The target is pyrrolidone-carboxylate peptidase from an unclassified member of the Elusimicrobiota.

Target sequence: MKKILVTAFEPFDGRSENPTLRVMKALRAPAGARLYRGVLPVSGRAVGKKISSLLAKFRPDLVVSLGLAAGEAAVRVERFAVNIADYRIKDNAGWRPEGKKLDAGGPAAYAVTAAPLALAAAVRRAGVPAYVSNHAGGYVCNTLMYAALRAIELSGLPAIYAFVHLPVSTEMALKEKPGPRISPSLPLDLLVRAAAAAVKEAARGL

Starting minibinder sequence: RRRFRADDDNDEAMWELFRFLEEYVKEGKTREDFKKLQKDPSFAERFPFSPRMQEIALEIFDLMRRERRRRR

Co-folded model of the target and the binder:
């Protein structure tokens, strides 16, 4: 039986919730697989230890990490993680590195090991707009991606890794104070559908 | 000095860099070709990135090359 780990993030940046938590909770295991769930801190100095702990505990065949990309109108399937922390705001632990190396002995970048084009295509077939992104940014999502791929490489764990950035849910957008612009959002049920399609497609390569 | 930042997704320099790398891979250029180009003053003028960002660009170039070979 294949083991799938899905991760989500705690709320950050003044928000009271993170749609990745609701999406992760709503996911069901694909046929022939067991689904494990992990909540990650929005802390660049802690997230690496947490993902390493989850990898050691579950030894998954597939990891799908979910992150929030506010301001997006579509699902982003991330392609690369880069060896830099360059935070635009403090993380939840008050850390704000500016151009700091994540791992002095590690490569400058990693490619994810799930097929990003196939994942984005599967999400679009499920009726949700999606595309492949070349940059996950310099914040905690990229820090997680780099740490996870590095941990998989160093440990020799034969796990496939994918990262999916989700927009704000429409349910969250309804709770935000009105501004001069309407924030892009997708309904939560479409975000769940997108994540399920990505997980199912990535599991086909197991 | 320029920095790699996630909130700079609209940064034309980052968009231009990834577009350049895609084309450079399509031209069949090697890791050594790109390392040589990175030392050229005209490249530094076009992409005035820190040494750290140049190292990242080199690794991304290699990753793009590996992806292209797998698609064939």
């Amino acid at each position: 039986m294949k083991k799938i780990l899905v991760t989500a993030f705690e709320p950050f940046d003044g928000r009271s919730e993170n749609p990745t938590l609701r999406v992760m909770k709503a996911l069901r295991a694909p046929a022939g697989a067991r689904l494990y769930r992990g909540v990650l801190p929005v802390s660049g100095r802690a997230v690496g230890k947490k993902i390493s702990s989850l990898l050691a505990k579950f030894r998954p065949d597939l990891v799908v990490s979910l992150g929030l990309a506010a301001g997006e109108a579509a699902v982003r399937v991330e392609r690369f993680a880069v060896n830099i922390a360059d935070y635009r705001i403090k993380d939840n632990a008050g850390w704000r590195p500016e151009g700091k190396k994540l791992d002095a002995g590690g490569p400058a970048a990693y490619a994810v090991t799930a097929a990003p084009l196939a994942l984005a295509a599967a999400v679009r077939r499920a009726g949700v707009p999606a595309y492949v992104s070349n940059h996950a940014g310099g914040y905690v999502c990229n820090t997680l991606m780099y740490a996870a791929l590095r941990a998989i490489e160093l440990s020799g764990l034969p796990a496939i890794y994918a990262f999916v950035h989700l927009p704000v849910s429409t349910e969250m957008a309804l709770k935000e104070k009105p501004g001069p612009r309407i924030s892009p959002s997708l309904p939560l049920d479409l975000l769940v559908r997108a994540a399920a399609a990505a997980v199912k497609e990535a599991a086909r390569g197991l | 000095r320029r920095r790699f930042r996630a909130d700079d997704d609209n940064d034309e320099a980052m968009w231009e860099l990834f577009r350049f790398l895609e084309e450079y891979v399509k031209e069949g250029k090697t890791r050594e070709d790109f390392k040589k180009l990175q030392k050229d003053p005209s490249f530094a003028e076009r992409f005035p990135f820190s040494p750290r960002m140049q190292e990242i660009a080199l690794e991304i170039f290699d990753l793009m090359r590996r992806e292209r070979r797998r698609r064939r």

All structures and outcomes described here are computed, and none has been confirmed by experiment.

What happens when the binder's phenylalanine 4, in a loop near the N-terminus, is mutated to tryptophan?

Prediction: The variant is expected to be a stronger binder and becomes the running best. Phe4 rests against the target's Val82, Ile84, His135 and Gly137, whereas the larger Trp4 keeps no lasting contact with the target. The contacts do not explain this gain.

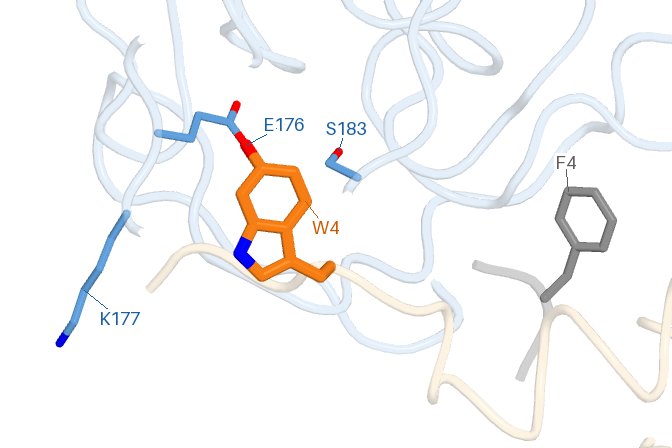
Phenylalanine 4 to tryptophan, with the old binder overlaid on the new pose, showing the old side chain in gray, the new one in orange and the target's Glu176, Lys177 and Ser183 in blue. In every panel, a dashed line is a polar contact in that particular model; the discussion ignores those that don't recur across predictions.

What does mutating arginine 52 to tyrosine, in the binder's helix 4, do?

Prediction: Stronger binding is expected, and Tyr52 joins Trp4 in the running best. The arginine lies against the target's Ile84 and Lys101 and hydrogen-bonds to the backbone of Gly99. Tyrosine stays against Ile84 and Lys101, but also touches Asn83 and bonds to its backbone instead. A neutral ring probably suits this spot because it offers both packing and a hydrogen bond without placing a positive charge beside a lysine.

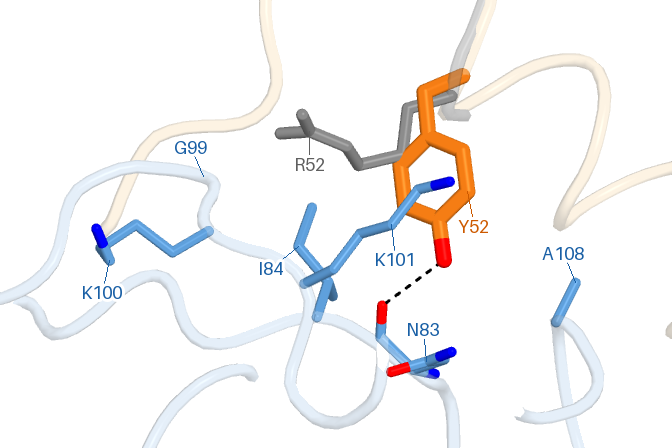
Arginine 52 to tyrosine, with the target's Asn83, Ile84, Gly99 and Lys101.

How does the design respond to mutating leucine 63 to glutamine, further along helix 4?

Prediction: This variant is expected to be a much weaker binder and is set aside. Leu63 nestles among the target's Phe80, Ala109, Tyr110 and Ala111. With glutamine there, the binder cannot be placed reliably on the target. A polar amide is likely a poor substitute in such a hydrophobic patch.

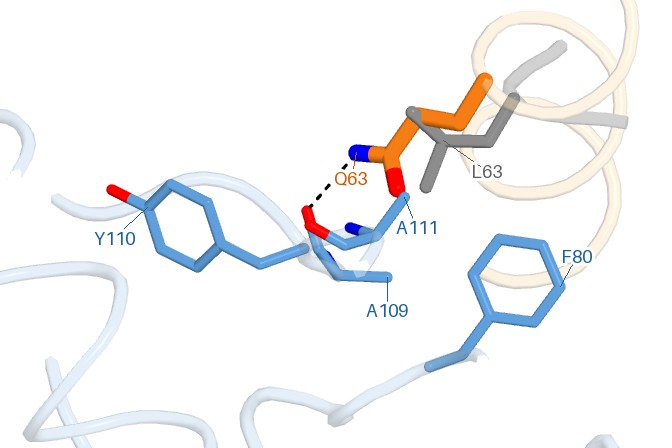
Leucine 63 to glutamine, with the target's Phe80, Ala109, Tyr110 and Ala111.

What if phenylalanine 18 to tyrosine, in helix 1, is combined with isoleucine 60 to valine and methionine 64 to leucine, in helix 4?

Prediction: A far weaker binder is expected, so the running best stands. Tyr18 remains against the target's Asn134 and His135 but trades Val82 for Phe80. The shorter Val60 keeps Phe80 while losing Val82 and Ala109, and Leu64 adds Arg79 to the methionine's contact with Phe80. Elsewhere, hydrogen bonds disappear between the binder's Asn10 and the target's Asp86, and between the binder's Trp15 and the target's His135 backbone. Helix 1 may sit less well, but no single mutation can be blamed.

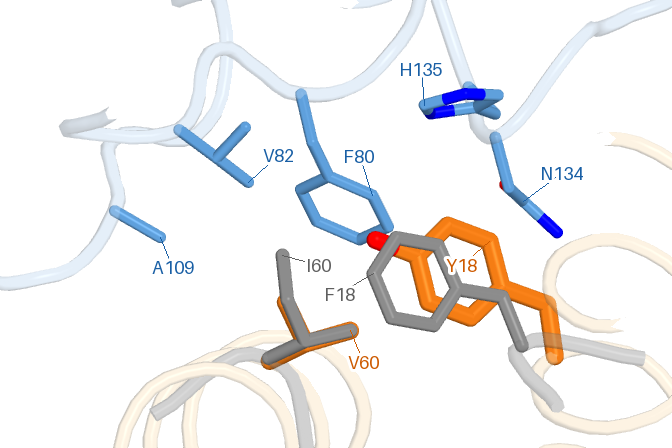
Phenylalanine 18 to tyrosine and isoleucine 60 to valine, with the target's Phe80, Val82, Ala109, Asn134 and His135.

What comes of mutating the binder's phenylalanine 18 to glutamine?

Prediction: Binding is expected to weaken sharply, and Phe18 stays. Glutamine hydrogen-bonds to the target's Asn134 but gives up the ring's contacts with Val82 and His135. The binder shifts, bringing its Glu55 against the target's Ala108, while its Asn10 loses the bond to Asp86 and its Asp11 leaves His135. The new hydrogen bond apparently cannot replace a flat nonpolar surface that steadies the helix.

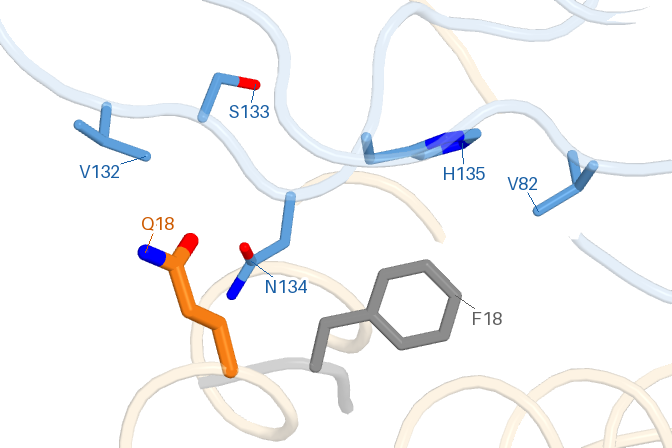
Phenylalanine 18 to glutamine, with the target's Val82, Asn134 and His135.

What is the effect of tryptophan 15 to arginine, in helix 1, together with the loop mutations aspartate 8 to glutamate and phenylalanine 47 to tyrosine?

Prediction: The result is expected to be a stronger binder, and all three mutations enter the running best. Like the tryptophan, Arg15 lies against the target's His135 and hydrogen-bonds to its backbone, although it also brings a positive charge near the target's Arg76. Glu8 just grazes the target's Arg88, where Asp8 has no lasting contact, and neither residue at position 47 engages the target. These contacts offer no clear reason for the gain, which belongs to the set as a whole.

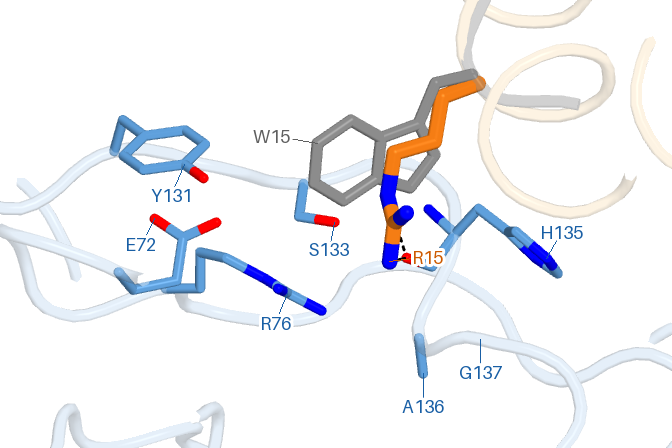
Tryptophan 15 to arginine, with the target's Glu72, Arg76 and His135.

How do phenylalanine 20 to glutamate and tyrosine 24 to leucine, in helix 1, fare alongside isoleucine 60 to valine?

Prediction: Expected binding is about the same, and the running best is retained. The binder's positions 20 and 24 make no persistent contact with the target before or after. Val60 again touches only the target's Phe80, while the binder's Phe18 gains a contact with Val82, perhaps making up for the one valine loses.

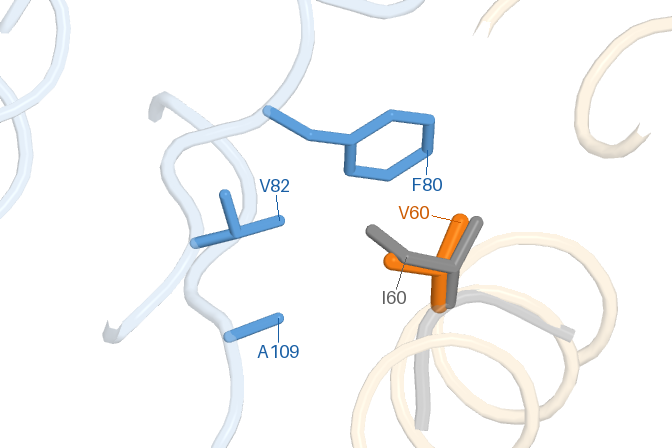
Isoleucine 60 to valine, with the target's Phe80, Val82 and Ala109.

What does isoleucine 60 to valine do by itself?

Prediction: The variant is expected to bind about as well as the running best, which keeps Ile60. One carbon smaller, valine still meets the target's Phe80 but falls short of Val82 and Ala109. That extra reach seems dispensable, which suggests that valine alone is not behind the large loss seen when it accompanies Tyr18 and Leu64.

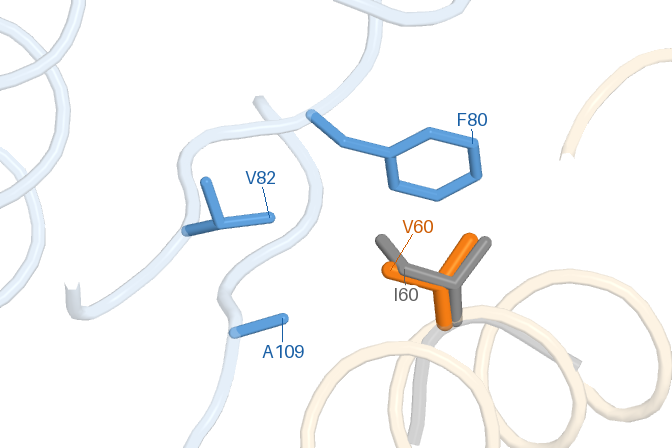
Isoleucine 60 to valine as a single mutation, with the target's Phe80, Val82 and Ala109.

What follows from mutating glutamate 59 to alanine, in helix 4?

Prediction: Little change in binding is expected, and the mutation is not adopted. Glu59 leans on the target's Ala108 and Ala109 without forming a salt bridge. Alanine keeps Ala108, and the binder's Glu22 picks up a contact with the target's Asn134. The glutamate's charge and length appear to add little here.

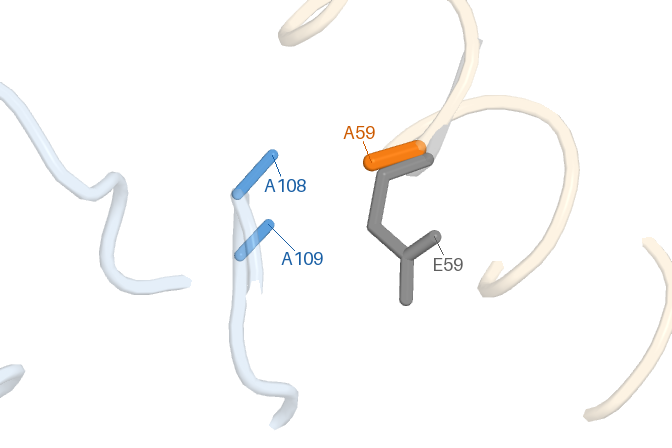
Glutamate 59 to alanine, with the target's Ala108 and Ala109.

What happens with phenylalanine 18 to arginine, in helix 1?

Prediction: A much weaker binder is expected, and the variant is dropped. Phe18 covers the target's Asn134 and His135, but with arginine no dependable binding arrangement emerges. Since glutamine also fares badly, the likeliest reading is that this site needs a nonpolar ring more than a flexible polar chain.

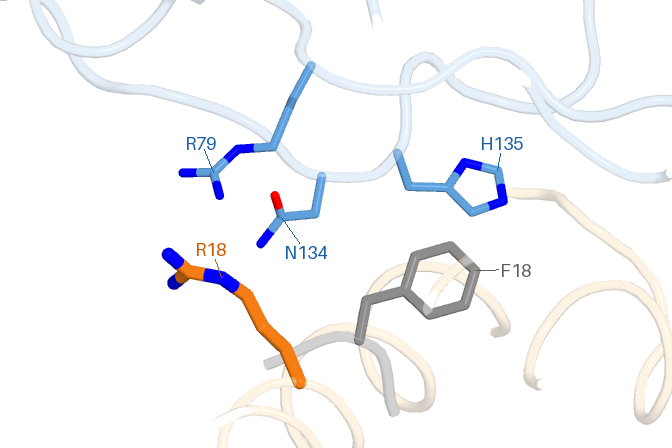
Phenylalanine 18 to arginine, with the target's Arg79, Asn134 and His135.

What if the loop mutation serine 50 to valine is made with isoleucine 60 to valine and methionine 64 to leucine?

Prediction: The combination is expected to be a weaker binder and is not carried forward. Val50 reaches the target's Ile84, where serine has no steady contact, and the binder's Phe18 gains Val82. Val60 retains only Phe80, and Leu64 touches both Arg79 and Phe80. Because Val60 alone makes little difference, the cost probably comes from Val50, Leu64 or the way the mutations interact.

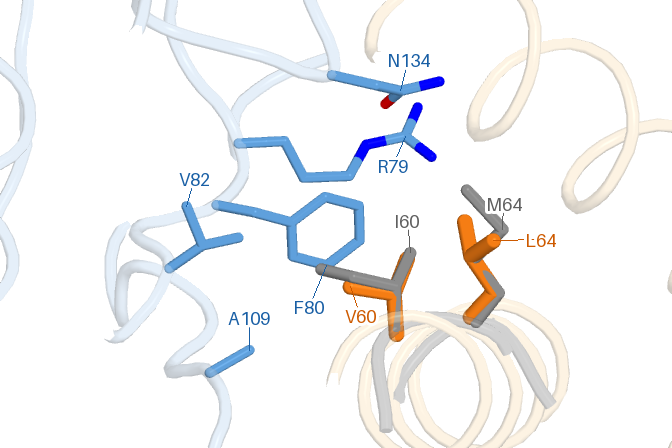
Isoleucine 60 to valine and methionine 64 to leucine, with the target's Arg79, Phe80, Val82 and Ala109.

How does mutating isoleucine 56 to tyrosine, in helix 4, affect the design?

Prediction: The variant is expected to bind far more weakly, so Ile56 remains. Isoleucine fits against the target's Val82 and Ile84, and with tyrosine the complex can no longer be modelled with confidence. The long, hydroxyl-tipped ring is probably too bulky for this close nonpolar contact.

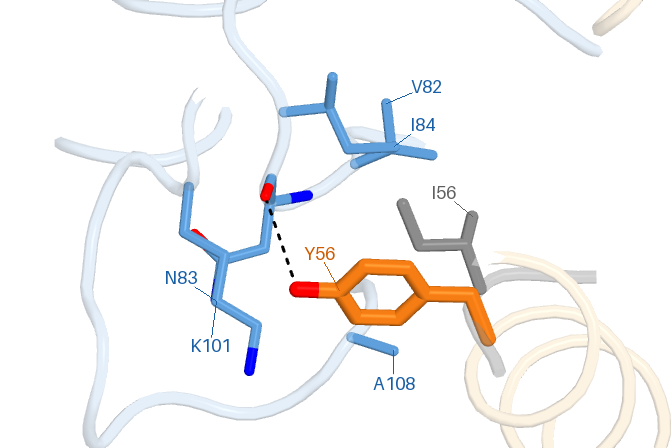
Isoleucine 56 to tyrosine, with the target's Val82 and Ile84.

What results from glutamate 22 to glutamine, in helix 1, with methionine 53 to tryptophan and isoleucine 60 to methionine, in helix 4?

Prediction: Expected binding drops steeply, and the running best is unchanged. Gln22 keeps the hydrogen bond to the target's Asn134 but loses the salt bridge to Arg79. Where Met53 only brushes the target's Ile84, Trp53 presses against Val82, Ile84, Asp86 and His135 and hydrogen-bonds to Asp86. Met60 has the same partners as isoleucine.

Nearby, the binder's Ile56 exchanges Ile84 for Asn83 and Ala108, its Glu59 leaves Ala109, and its Met64 gains Asn134. Crowding by tryptophan and the missing salt bridge are both plausible causes, but this variant cannot separate them.

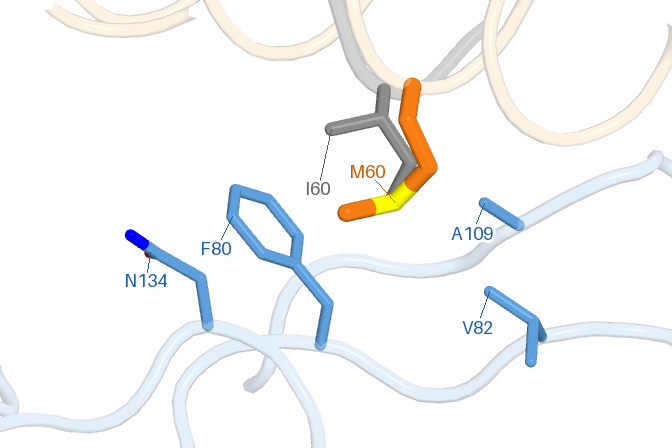
Isoleucine 60 to methionine, with the target's Phe80, Val82, Ala109 and Asn134.

What about arginine 2 to isoleucine in the N-terminal loop, glutamate 22 to isoleucine in helix 1 and leucine 63 to isoleucine in helix 4?

Prediction: This is expected to be a weaker binder, and none of the mutations is kept. Ile2 forfeits a salt bridge with the target's Glu98. Ile22 merely skims Arg79 and Asn134, unable to form the glutamate's salt bridge or hydrogen bond. Ile63 stays on Phe80, Ala109 and Tyr110 but misses Ala111. Any of these losses could contribute.

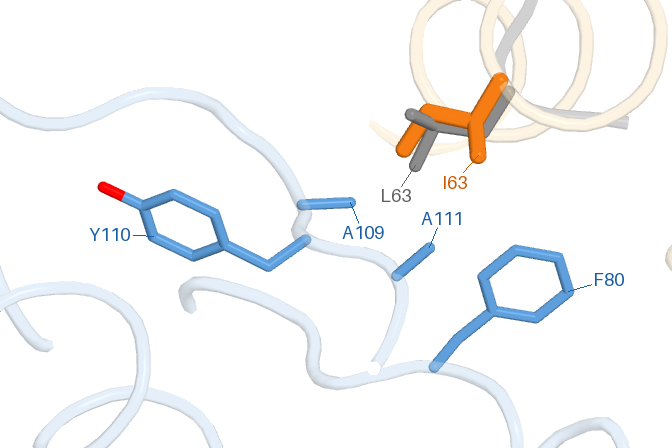
Leucine 63 to isoleucine, with the target's Phe80, Ala109, Tyr110 and Ala111.

What does mutating glutamate 67 to alanine, in helix 4, bring about?

Prediction: Weaker binding is expected, and Glu67 stays. Glutamate forms a salt bridge with the target's Arg79, which alanine scarcely reaches. Unlike Glu59, this glutamate has a charged partner, which likely explains why trimming it carries a cost.

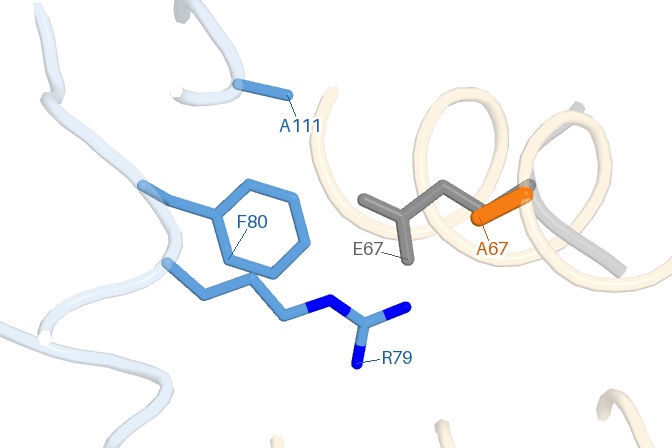
Glutamate 67 to alanine, with the target's Arg79, Phe80 and Ala111.

The best design overall carries phenylalanine 4 to tryptophan, aspartate 8 to glutamate, tryptophan 15 to arginine, phenylalanine 47 to tyrosine and arginine 52 to tyrosine. Its interface is modelled with confidence, and it is expected to be a much stronger binder than the starting design.

Final sequence: RRRWRADEDNDEAMRELFRFLEEYVKEGKTREDFKKLQKDPSFAERYPFSPYMQEIALEIFDLMRRERRRRR

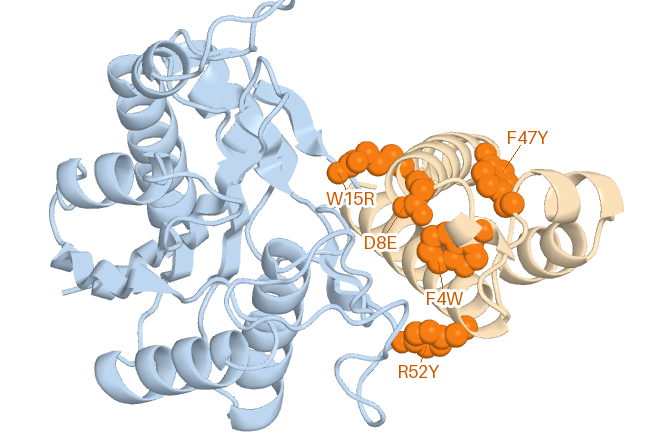
The final complex, with the target in pale blue, the binder in pale orange and the side chains that differ from the start as orange spheres.

Against this target, the predictions favor a nonpolar face on helix 4, with Leu63 in the patch formed by the target's Phe80 and Ala109 to Ala111, and compact Ile56 against Val82 and Ile84. Position 60 accepts isoleucine or valine against Phe80, and position 59 tolerates alanine. Beside the target's Asn83 and Lys101, tyrosine is preferred to arginine at position 52. Tryptophan is favored at position 4, though not through any evident contact.

On helix 1, the predictions favor Phe18 against the target's Asn134 and His135, with the binder's Asp11 and Arg15 also bonding to His135. They support an acidic side chain at position 67 facing the target's Arg79, and less directly at position 22, which is changed only in combinations. The choices they most clearly disfavor are glutamine or arginine at position 18, glutamine at position 63 and bulky tyrosine at position 56.